Design review of an antibody Fv against an AraC effector-binding domain

An aspartate on one of the target's helices marks this site, taking hydrogen bonds from the backbone of the antibody's CDR-H3 loop beside a pocket rich in aromatic residues. The target is an AraC effector-binding domain-containing protein from Planococcaceae.

Target sequence: MVQVEMTHLMEGTKMQPKLLKRDAFTIVGYQFEASLVELEKNKLDLAYYNELVLHKDLVPDRMTDEVTFIQSYPLTEHFNPRQDRFKHIIGYKVRKALSLPDNMVSYTVPACHYMKAKHMGSPQEIHDTHDYLFAFCEEHQEYTPLGFDLEEWSLSYNPFTSVNEVDVYLAVR

Starting Fv: VH: QVQLVQSGAEVKKPGASVKVSCKASGYKIKSTDLHWVRQAPGQGLEWMGYIIPANGNAKYNEKFRGKATMTSDTSASTAYMELSSLRSDDTAVYYCARTSFYRRLIKYWGQGTTVTVSS VL: DIVMTQSPSTLSASVGDRVTITCKASQDISNYLAWYQQKPGKAPKLLISDYGRAKSGVPSRFSGSGSGTEFTLTISSLQPDDFATYFCQQFYTTPYTFGQGTKLEIK

Modelled complex:
């Protein structure tokens, strides 16, 4: 499955998005606010990812070693992700948030429907996959974006390689 | 598919004005900026500015300030650009174009509206 | 305003050739550069954004590279459909600006 999909996507072909429902779940990790310009200029994803992995043993009751990235933003009359700051969370899924390090947060993602696509490529290209999901929802107006999305990184986050496999979810109603 | 459908070609005399429309098909025009780009015959592309359909605010390339007026009607999923005090060097194809959400890349283009200014 | 300078202005090549088009920015624009293809009488089509990979629906023979002030569009093996005019565009800051274009012609 993974090798076939990676090879297929590495040749520039995208799979059709899939609709699915997910139950609520809890993330423990780091929360910060940034625009995309700030994120890229300061390499914030890499910095927080490395810090999270370095301190993963401080996250009690992890369900997996898979890292989840969450982006939450207003879908208001005027929001530009390049210039406007929005919420980012990078963390591990946990069964329950017991005792936390002082600089970590617990965040519960509500039960929700998602439009899912698989990203195969470099981390820098991930926002193309997010844009693909947004465009799909605009073309299929029965799906309305809710203002947050998820990335589940089954491999290490590595900005120096084009060999990444990431499940990308756009929350929809 | 997401489409931007523009109004038809216009022939105008110097001193007149023209209003070009750009209608979104297959989506609502609330969540991204709508850009206008012109191309004079045999020339390159010039960015004219954008409008934010959600609030009607526009940002203009200084070259076109006072020449172009951008407006939108979100209930009709339509953006407009009015060119005033037309001159022969305003003869061009005028494109509307829409950006993607995250990247703000100009990705979706209208078919273009040819405006010809001649006496 | 950020000036985008393309070279060459015109390029003659044959089917099967590898071609390279260069775009230089008058200041550092990081990776905020896009490449467009335009055929006569048609609107521009986005080929490549800031990370150099071809967009969905764009053949993999198109690739981009560069950051900062110098950027390159490469077509690895020209096909008949590739004869067109190519524009770079910075989207780092307003006013957004385009290169003057490179017309790719059949030899």
């Amino acid at each position: 499955m993974v090798q076939v999909e990676m090879t297929h996507l590495m040749e520039g072909t995208k799979m059709q998005p899939k609709l699915l429902k997910r139950d609520a779940f809890t993330i423990v990790g780091y929360q910060f606010e940034a625009s995309l310009v700030e994120l890229e200029k300061n390499k914030l994803d890499l910095a927080y990812y490395n810090e999270l992995v370095l301190h993963k043993d401080l996250v009690p009751d992890r369900m997996t070693d898979e890292v989840t990235f969450i982006q939450s933003y207003p879908l208001t009359e005027h929001f530009n992700p390049r210039q406007d700051r929005f919420k980012h969370i990078i963390g591990y899924k946990v069964r329950k948030a017991l005792s936390l390090p002082d600089n970590m947060v617990s965040y519960t993602v509500p039960a929700c429907h998602y439009m899912k696509a698989k990203h195969m490529g470099s981390p820098q290209e991930i926002h193309d996959t997010h844009d693909y999901l947004f465009a799909f929802c605009e073309e299929h107006q029965e799906y309305t974006p809710l203002g947050f999305d998820l990335e589940e990184w089954s491999l290490s986050y590595n900005p120096f390689t084009s060999v990444n496999e990431v499940d990308v979810y756009l929350a929809v109603r | 598919q997401v489409q931007l459908v523009q109004s038809g070609a216009e022939v105008k005399k110097p001193g007149a004005s023209v209003k070009v429309s750009c209608k979104a098909s297959g989506y609502k025009i609330k969540s991204t900026d709508l850009h206008w780009v012109r191309q004079a015959p045999g020339q390159g592309l010039e960015w004219m500015g954008y409008i934010i359909p959600a609030n009607g605010n526009a940002k203009y390339n200084e070259k076109f300030r006072g020449k172009a007026t951008m407006t939108s009607d979100t209930s009709a999923s339509t953006a407009y650009m009015e060119l005033s005090s037309l001159r022969s060097d305003d003869t061009a194809v005028y494109y509307c174009a829409r950006t993607s959400f995250y990247r703000r890349l100009i990705k979706y283009w209208g078919q273009g509206t040819t405006v010809t200014v001649s006496s | 305003d950020i000036v985008m300078t393309q070279s060459p202005s015109t390029l003659s090549a044959s089917v099967g050739d590898r071609v390279t088009i260069t775009c230089k920015a008058s200041q550092d624009i990081s990776n905020y550069l896009a490449w467009y293809q335009q055929k006569p009488g048609k609107a521009p089509k986005l080929l490549i954004s800031d990370y150099g990979r071809a967009k969905s629906g764009v053949p993999s023979r198109f690739s981009g590279s560069g950051s900062g002030t110098e950027f390159t569009l490469t077509i690895s093996s020209l096909q008949p459909d590739d004869f067109a005019t190519y524009f770079c565009q910075q989207f780092y800051t307003t006013p957004y600006t385009f290169g003057q274009g490179t017309k790719l012609e059949i030899k």

All structures and binding effects here are computed, not measured. Numbering is sequential along each chain, and antibody residues are marked heavy-chain or light-chain; unmarked residues belong to the target.

The aspartate is Asp131. Beside it, heavy-chain Phe101 and Tyr102 reach toward Tyr73 and Phe134, while the acidic Glu40, Glu77, Glu125, Asp128 and Glu138 lie around them. Each mutant is built on, and compared with, the best design so far.

1. Heavy-chain Tyr102Leu/Arg103Gln changes CDR-H3. The tyrosine lies against Leu36, Tyr73, His127, His130 and Phe134 and hydrogen-bonds to Asp149, while the arginine forms a salt bridge with Asp128. The pair is predicted to destabilize the complex and is dropped. Leucine no longer reaches Tyr73, Phe134 or Asp149, and glutamine replaces the salt bridge with a hydrogen bond. Either a less filled pocket or the missing charge could explain the loss.

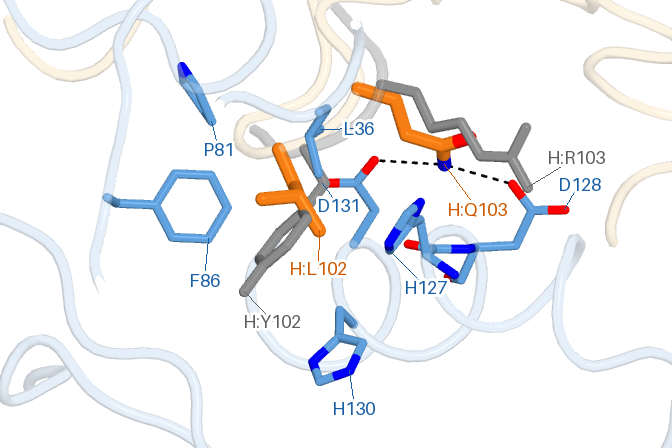
Heavy-chain Tyr102Leu/Arg103Gln, with old side chains in gray, new ones in orange, and target residues including Leu36, His127, Asp128 and Asp131 in blue. Each close-up shows one of several predicted models, with close polar atoms joined by dashes; the discussion ignores those that don't recur across predictions.

2. Heavy-chain Tyr102Trp alone replaces the same pocket tyrosine, whose hydroxyl reaches Asp149. Predicted affinity increases, and the mutation is carried forward. Tryptophan gives up Asp149, Leu36 and Phe134 but gains Gln71, Pro81 and Phe86, keeping the backbone bond to Asp131. Its broader ring probably fills the pocket well enough to outweigh the lost hydrogen bond.

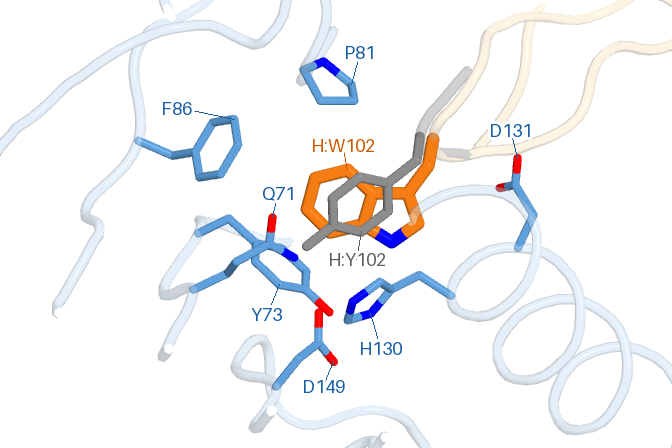
Heavy-chain Tyr102Trp among target Gln71, Tyr73, Pro81, Phe86 and Asp149.

3. Light-chain Tyr32Phe removes the hydroxyl from a CDR-L1 residue that hydrogen-bonds to Glu40 and rests against Arg82. The result is a predicted loss, so tyrosine stays. Phenylalanine touches Val37, Glu40 and Arg82 but cannot donate a hydrogen bond, which suggests that the bond to the carboxylate matters.

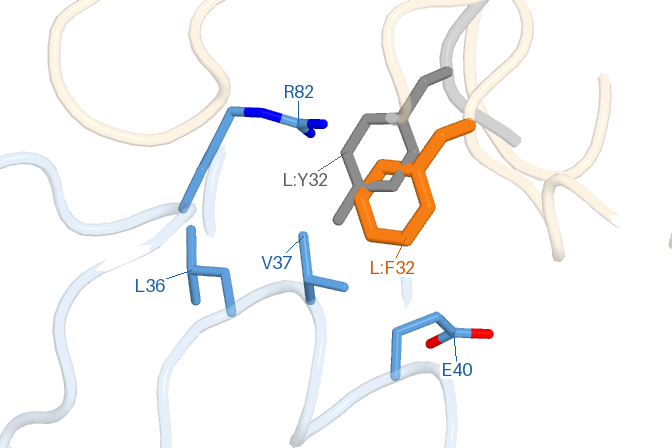
Light-chain Tyr32Phe beside target Val37, Glu40 and Arg82.

4. Light-chain Tyr32Phe/Thr94Tyr combines that change near Glu40 with one at a CDR-L3 threonine that has no stable target contact. The predicted effect is negative, and neither is kept. Phenylalanine now meets only Val37, and the new tyrosine just grazes Asn80, apparently too little to make up for the missing Glu40 bond.

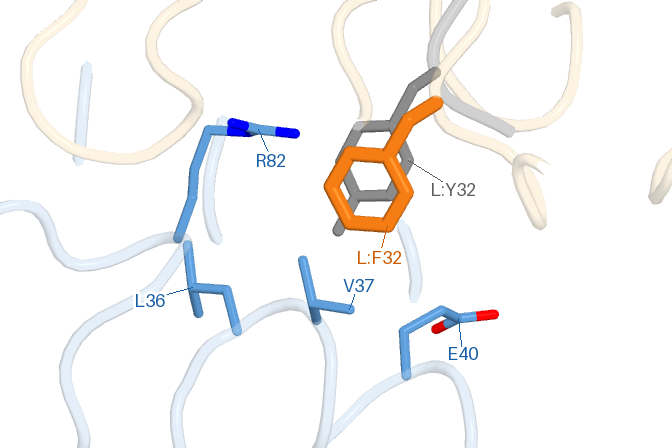
Light-chain Tyr32Phe with target Leu36, Val37, Glu40 and Arg82.

5. Heavy-chain Thr32Tyr/Asn57Glu replaces a CDR-H1 threonine that scarcely reaches Glu138 and a CDR-H2 asparagine with no lasting contact. This mutant is predicted to stabilize the complex and becomes the best design so far. The tyrosine hydrogen-bonds to Glu138, while the glutamate finds no partner. Elsewhere, heavy-chain Lys30 gains a salt bridge to Glu77 and light-chain Tyr51 loses its bond to Glu40. The tyrosine's longer reach is a plausible cause, but neither mutation is tested alone.

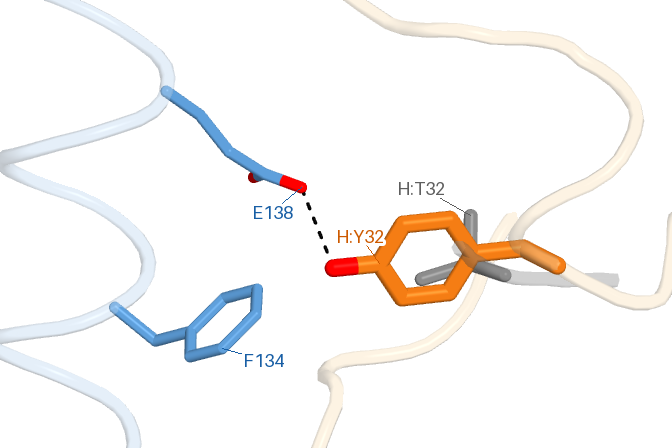
Heavy-chain Thr32Tyr near target Phe134 and Glu138.

6. Heavy-chain Asp33Tyr/light-chain Asp50Pro replaces two aspartates, the first brushing His78 from CDR-H1 and the second sitting in CDR-L2 near the like charge of Asp128. Predicted affinity decreases sharply, and both are discarded. The antibody cannot be placed reliably, so no contacts explain the result. Tyrosine may crowd the interface, or proline may distort its loop.

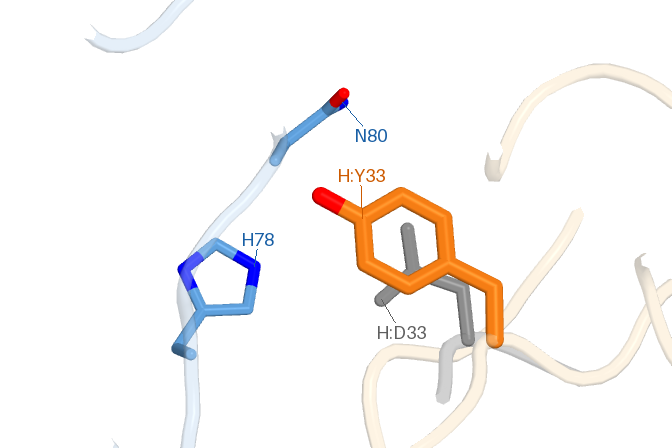
Heavy-chain Asp33Tyr, overlaid on the earlier design's pose, near target His78 and Asn80.

7. Heavy-chain Asp33Asn/Phe101Leu neutralizes the aspartate near His78 and shrinks the CDR-H3 residue nestled against Tyr73, Leu75, Phe79 and Phe134. A large predicted loss rules the pair out. The binding geometry is too uncertain to read. Lost aromatic packing is a reasonable suspect, but this mutant and the previous one both remove heavy-chain Asp33, which may matter more than its faint contact suggests.

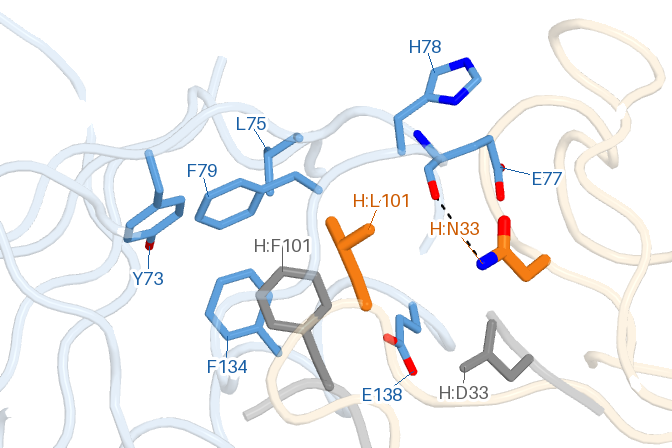
Heavy-chain Asp33Asn/Phe101Leu with target Tyr73, Leu75, His78, Phe79 and Phe134.

8. Heavy-chain Ala54Tyr/light-chain Asn31Leu alters a CDR-H2 alanine lying against Glu77 and a CDR-L1 asparagine that skims Gln124. Predicted affinity is about the same, and the mutant is not adopted. The antibody shifts, the tyrosine covers Glu77 and His78, and the leucine makes no stable contact. Heavy-chain Lys30 loses its salt bridge as heavy-chain Arg103 gains one with Asp128, so the changes may cancel.

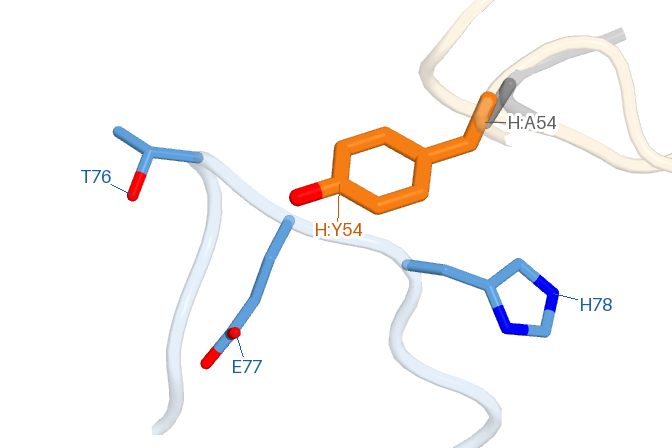
Heavy-chain Ala54Tyr beside target Thr76, Glu77 and His78.

9. Heavy-chain Ala54Gly/Arg103Leu trims the alanine on Glu77 and replaces the arginine, which in the best design so far pairs with Glu40 and leans on His127. The predicted effect is neutral, and neither is retained. Glycine lets go of Glu77, while leucine lies against His127 and Asp128 and preserves the backbone bond to Asp131. Light-chain Tyr51 regains its bond to Glu40, perhaps compensating for the salt bridge.

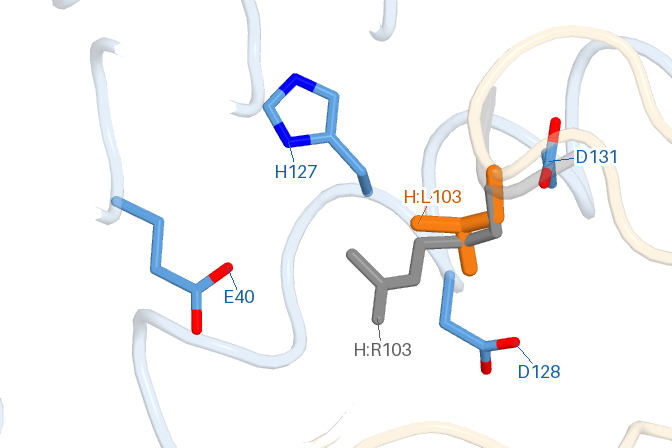
Heavy-chain Arg103Leu with target Glu40, His127, Asp128 and Asp131.

10. Light-chain Tyr51Asp puts an acid in place of a CDR-L2 ring resting on Gln124 and Glu125. There is no clear predicted gain or loss, so tyrosine remains. The aspartate sits close to the like charge of Glu125. New contacts elsewhere, including a hydrogen bond from heavy-chain Asp33 to His78, may offset any repulsion.

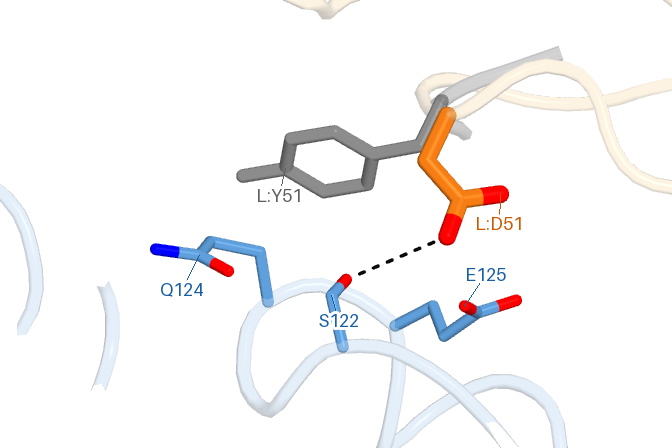
Light-chain Tyr51Asp near target Ser122, Gln124 and Glu125.

11. Heavy-chain Trp102His/light-chain Ala54Thr changes the tryptophan seated among Tyr73, Pro81, Phe86 and His130, along with a CDR-L2 alanine that does not engage the target. The mutant is predicted to destabilize the complex severely and is set aside. No dependable binding arrangement emerges. A smaller, more polar ring probably suits the pocket poorly, although an effect of the threonine cannot be excluded.

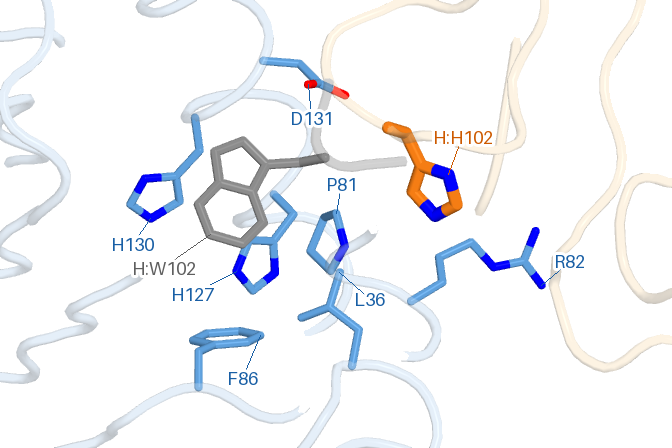
Heavy-chain Trp102His, overlaid on the earlier design's pose, among target Pro81, Phe86, His127 and His130.

12. Heavy-chain Lys30Asp/light-chain Arg53Ser removes the positive charges that pair with Glu77 from CDR-H1 and with Glu125 from CDR-L2. Predicted affinity hardly moves, and the best design so far stands. In a shifted pose, serine hydrogen-bonds to Glu125, aspartate only brushes His78, and heavy-chain Arg103 bridges to Asp128. These outer salt bridges appear replaceable, perhaps because water competes for them.

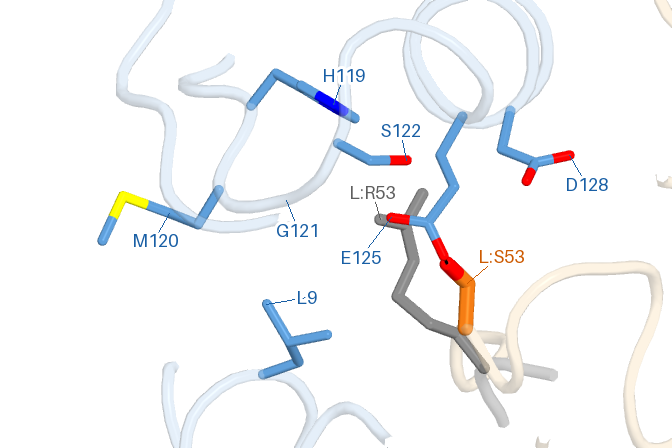
Light-chain Arg53Ser near target Ser122, Glu125 and Asp128.

13. Heavy-chain Lys30Arg swaps one basic residue for another at the salt bridge with Glu77. The predicted effect is negligible, and lysine is kept. Arginine makes the same contacts, so the two seem interchangeable here, although light-chain Arg53 loses its bridge to Glu125.

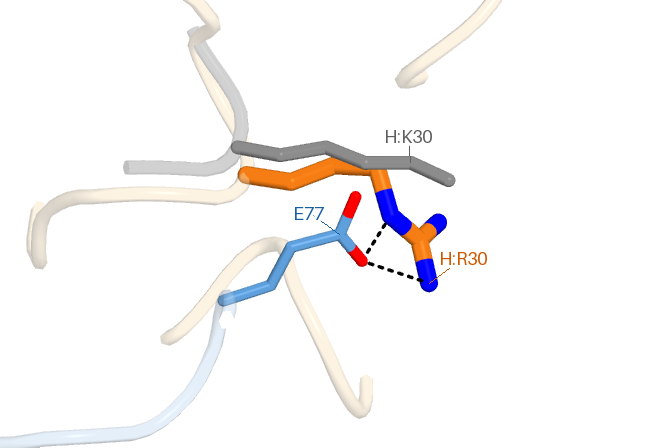
Heavy-chain Lys30Arg beside target Glu77.

14. Heavy-chain Lys30Met/Arg103Leu puts hydrophobic side chains in place of the charged partners of Glu77 and Glu40. Predicted stability is essentially unchanged, and neither mutation goes forward. Methionine makes only glancing contact with His78, while leucine again rests on His127 and Asp128. Its backbone still bonds to Asp131, which may matter more at this position than charge.

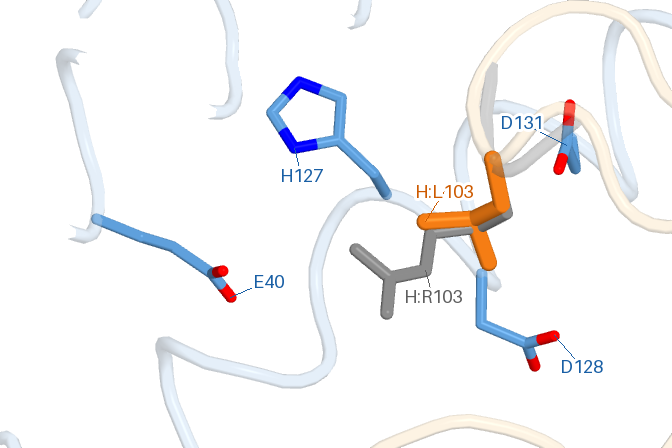
Heavy-chain Arg103Leu near target Glu40, His127, Asp128 and Asp131.

15. Light-chain Tyr96Gln replaces a CDR-L3 tyrosine in marginal contact with Arg82. Predicted affinity stays about level, and the mutation is left out. Glutamine has no persistent contact, and there was probably little to lose.

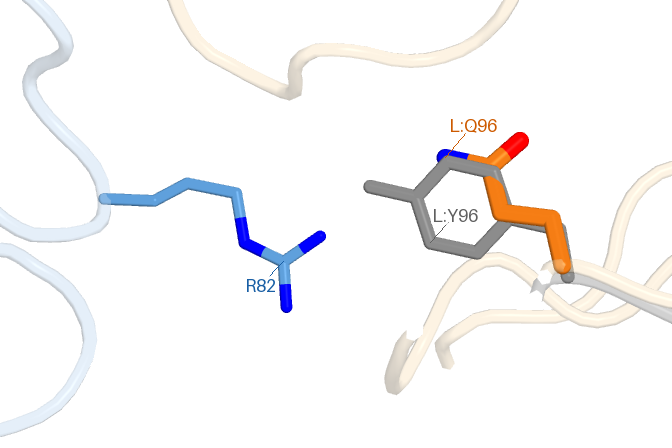
Light-chain Tyr96Gln near target Arg82.

The best design overall is mutant 5, which carries heavy-chain Thr32Tyr/Asn57Glu/Tyr102Trp and the original light chain. It shows a large predicted gain over the start, with a confidently modelled interface.

Final Fv: VH: QVQLVQSGAEVKKPGASVKVSCKASGYKIKSYDLHWVRQAPGQGLEWMGYIIPANGEAKYNEKFRGKATMTSDTSASTAYMELSSLRSDDTAVYYCARTSFWRRLIKYWGQGTTVTVSS VL: DIVMTQSPSTLSASVGDRVTITCKASQDISNYLAWYQQKPGKAPKLLISDYGRAKSGVPSRFSGSGSGTEFTLTISSLQPDDFATYFCQQFYTTPYTFGQGTKLEIK

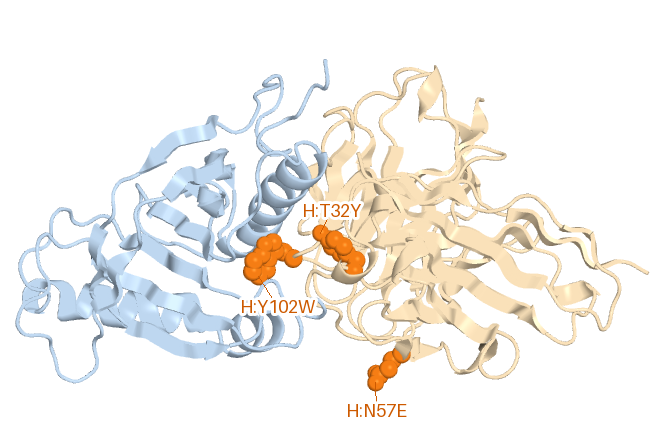
The whole final complex, with the target in pale blue, the Fv in pale orange and the side chains that differ from the start as orange spheres.

The predictions favor a CDR-H3 that holds Asp131 through heavy-chain Ser100 and the backbone of heavy-chain residues 101 to 103, while placing large aromatic rings in the adjacent pocket. Tryptophan at heavy-chain 102 is the only gain traced to a single mutation, and heavy-chain Phe101 is best kept beside it. Around this core, they favor hydrogen-bond donors that reach the target's glutamates: light-chain Tyr32 for Glu40 and, tested only together with heavy-chain Glu57, heavy-chain Tyr32 for Glu138. The salt bridges from heavy-chain Arg98 to Glu138 and from light-chain Lys55 to Asp128 persist but are untested.

Heavy-chain positions 30, 54 and 103 and light-chain positions 31, 51, 53 and 96 accept the substitutions tried with little predicted effect, so not every target acid seems to need a positive partner. The predictions argue against removing the light-chain Tyr32 hydroxyl. On the evidence of paired mutations only, they also argue against smaller side chains at heavy-chain 101 or 102, replacing heavy-chain Asp33, and proline at light-chain 50.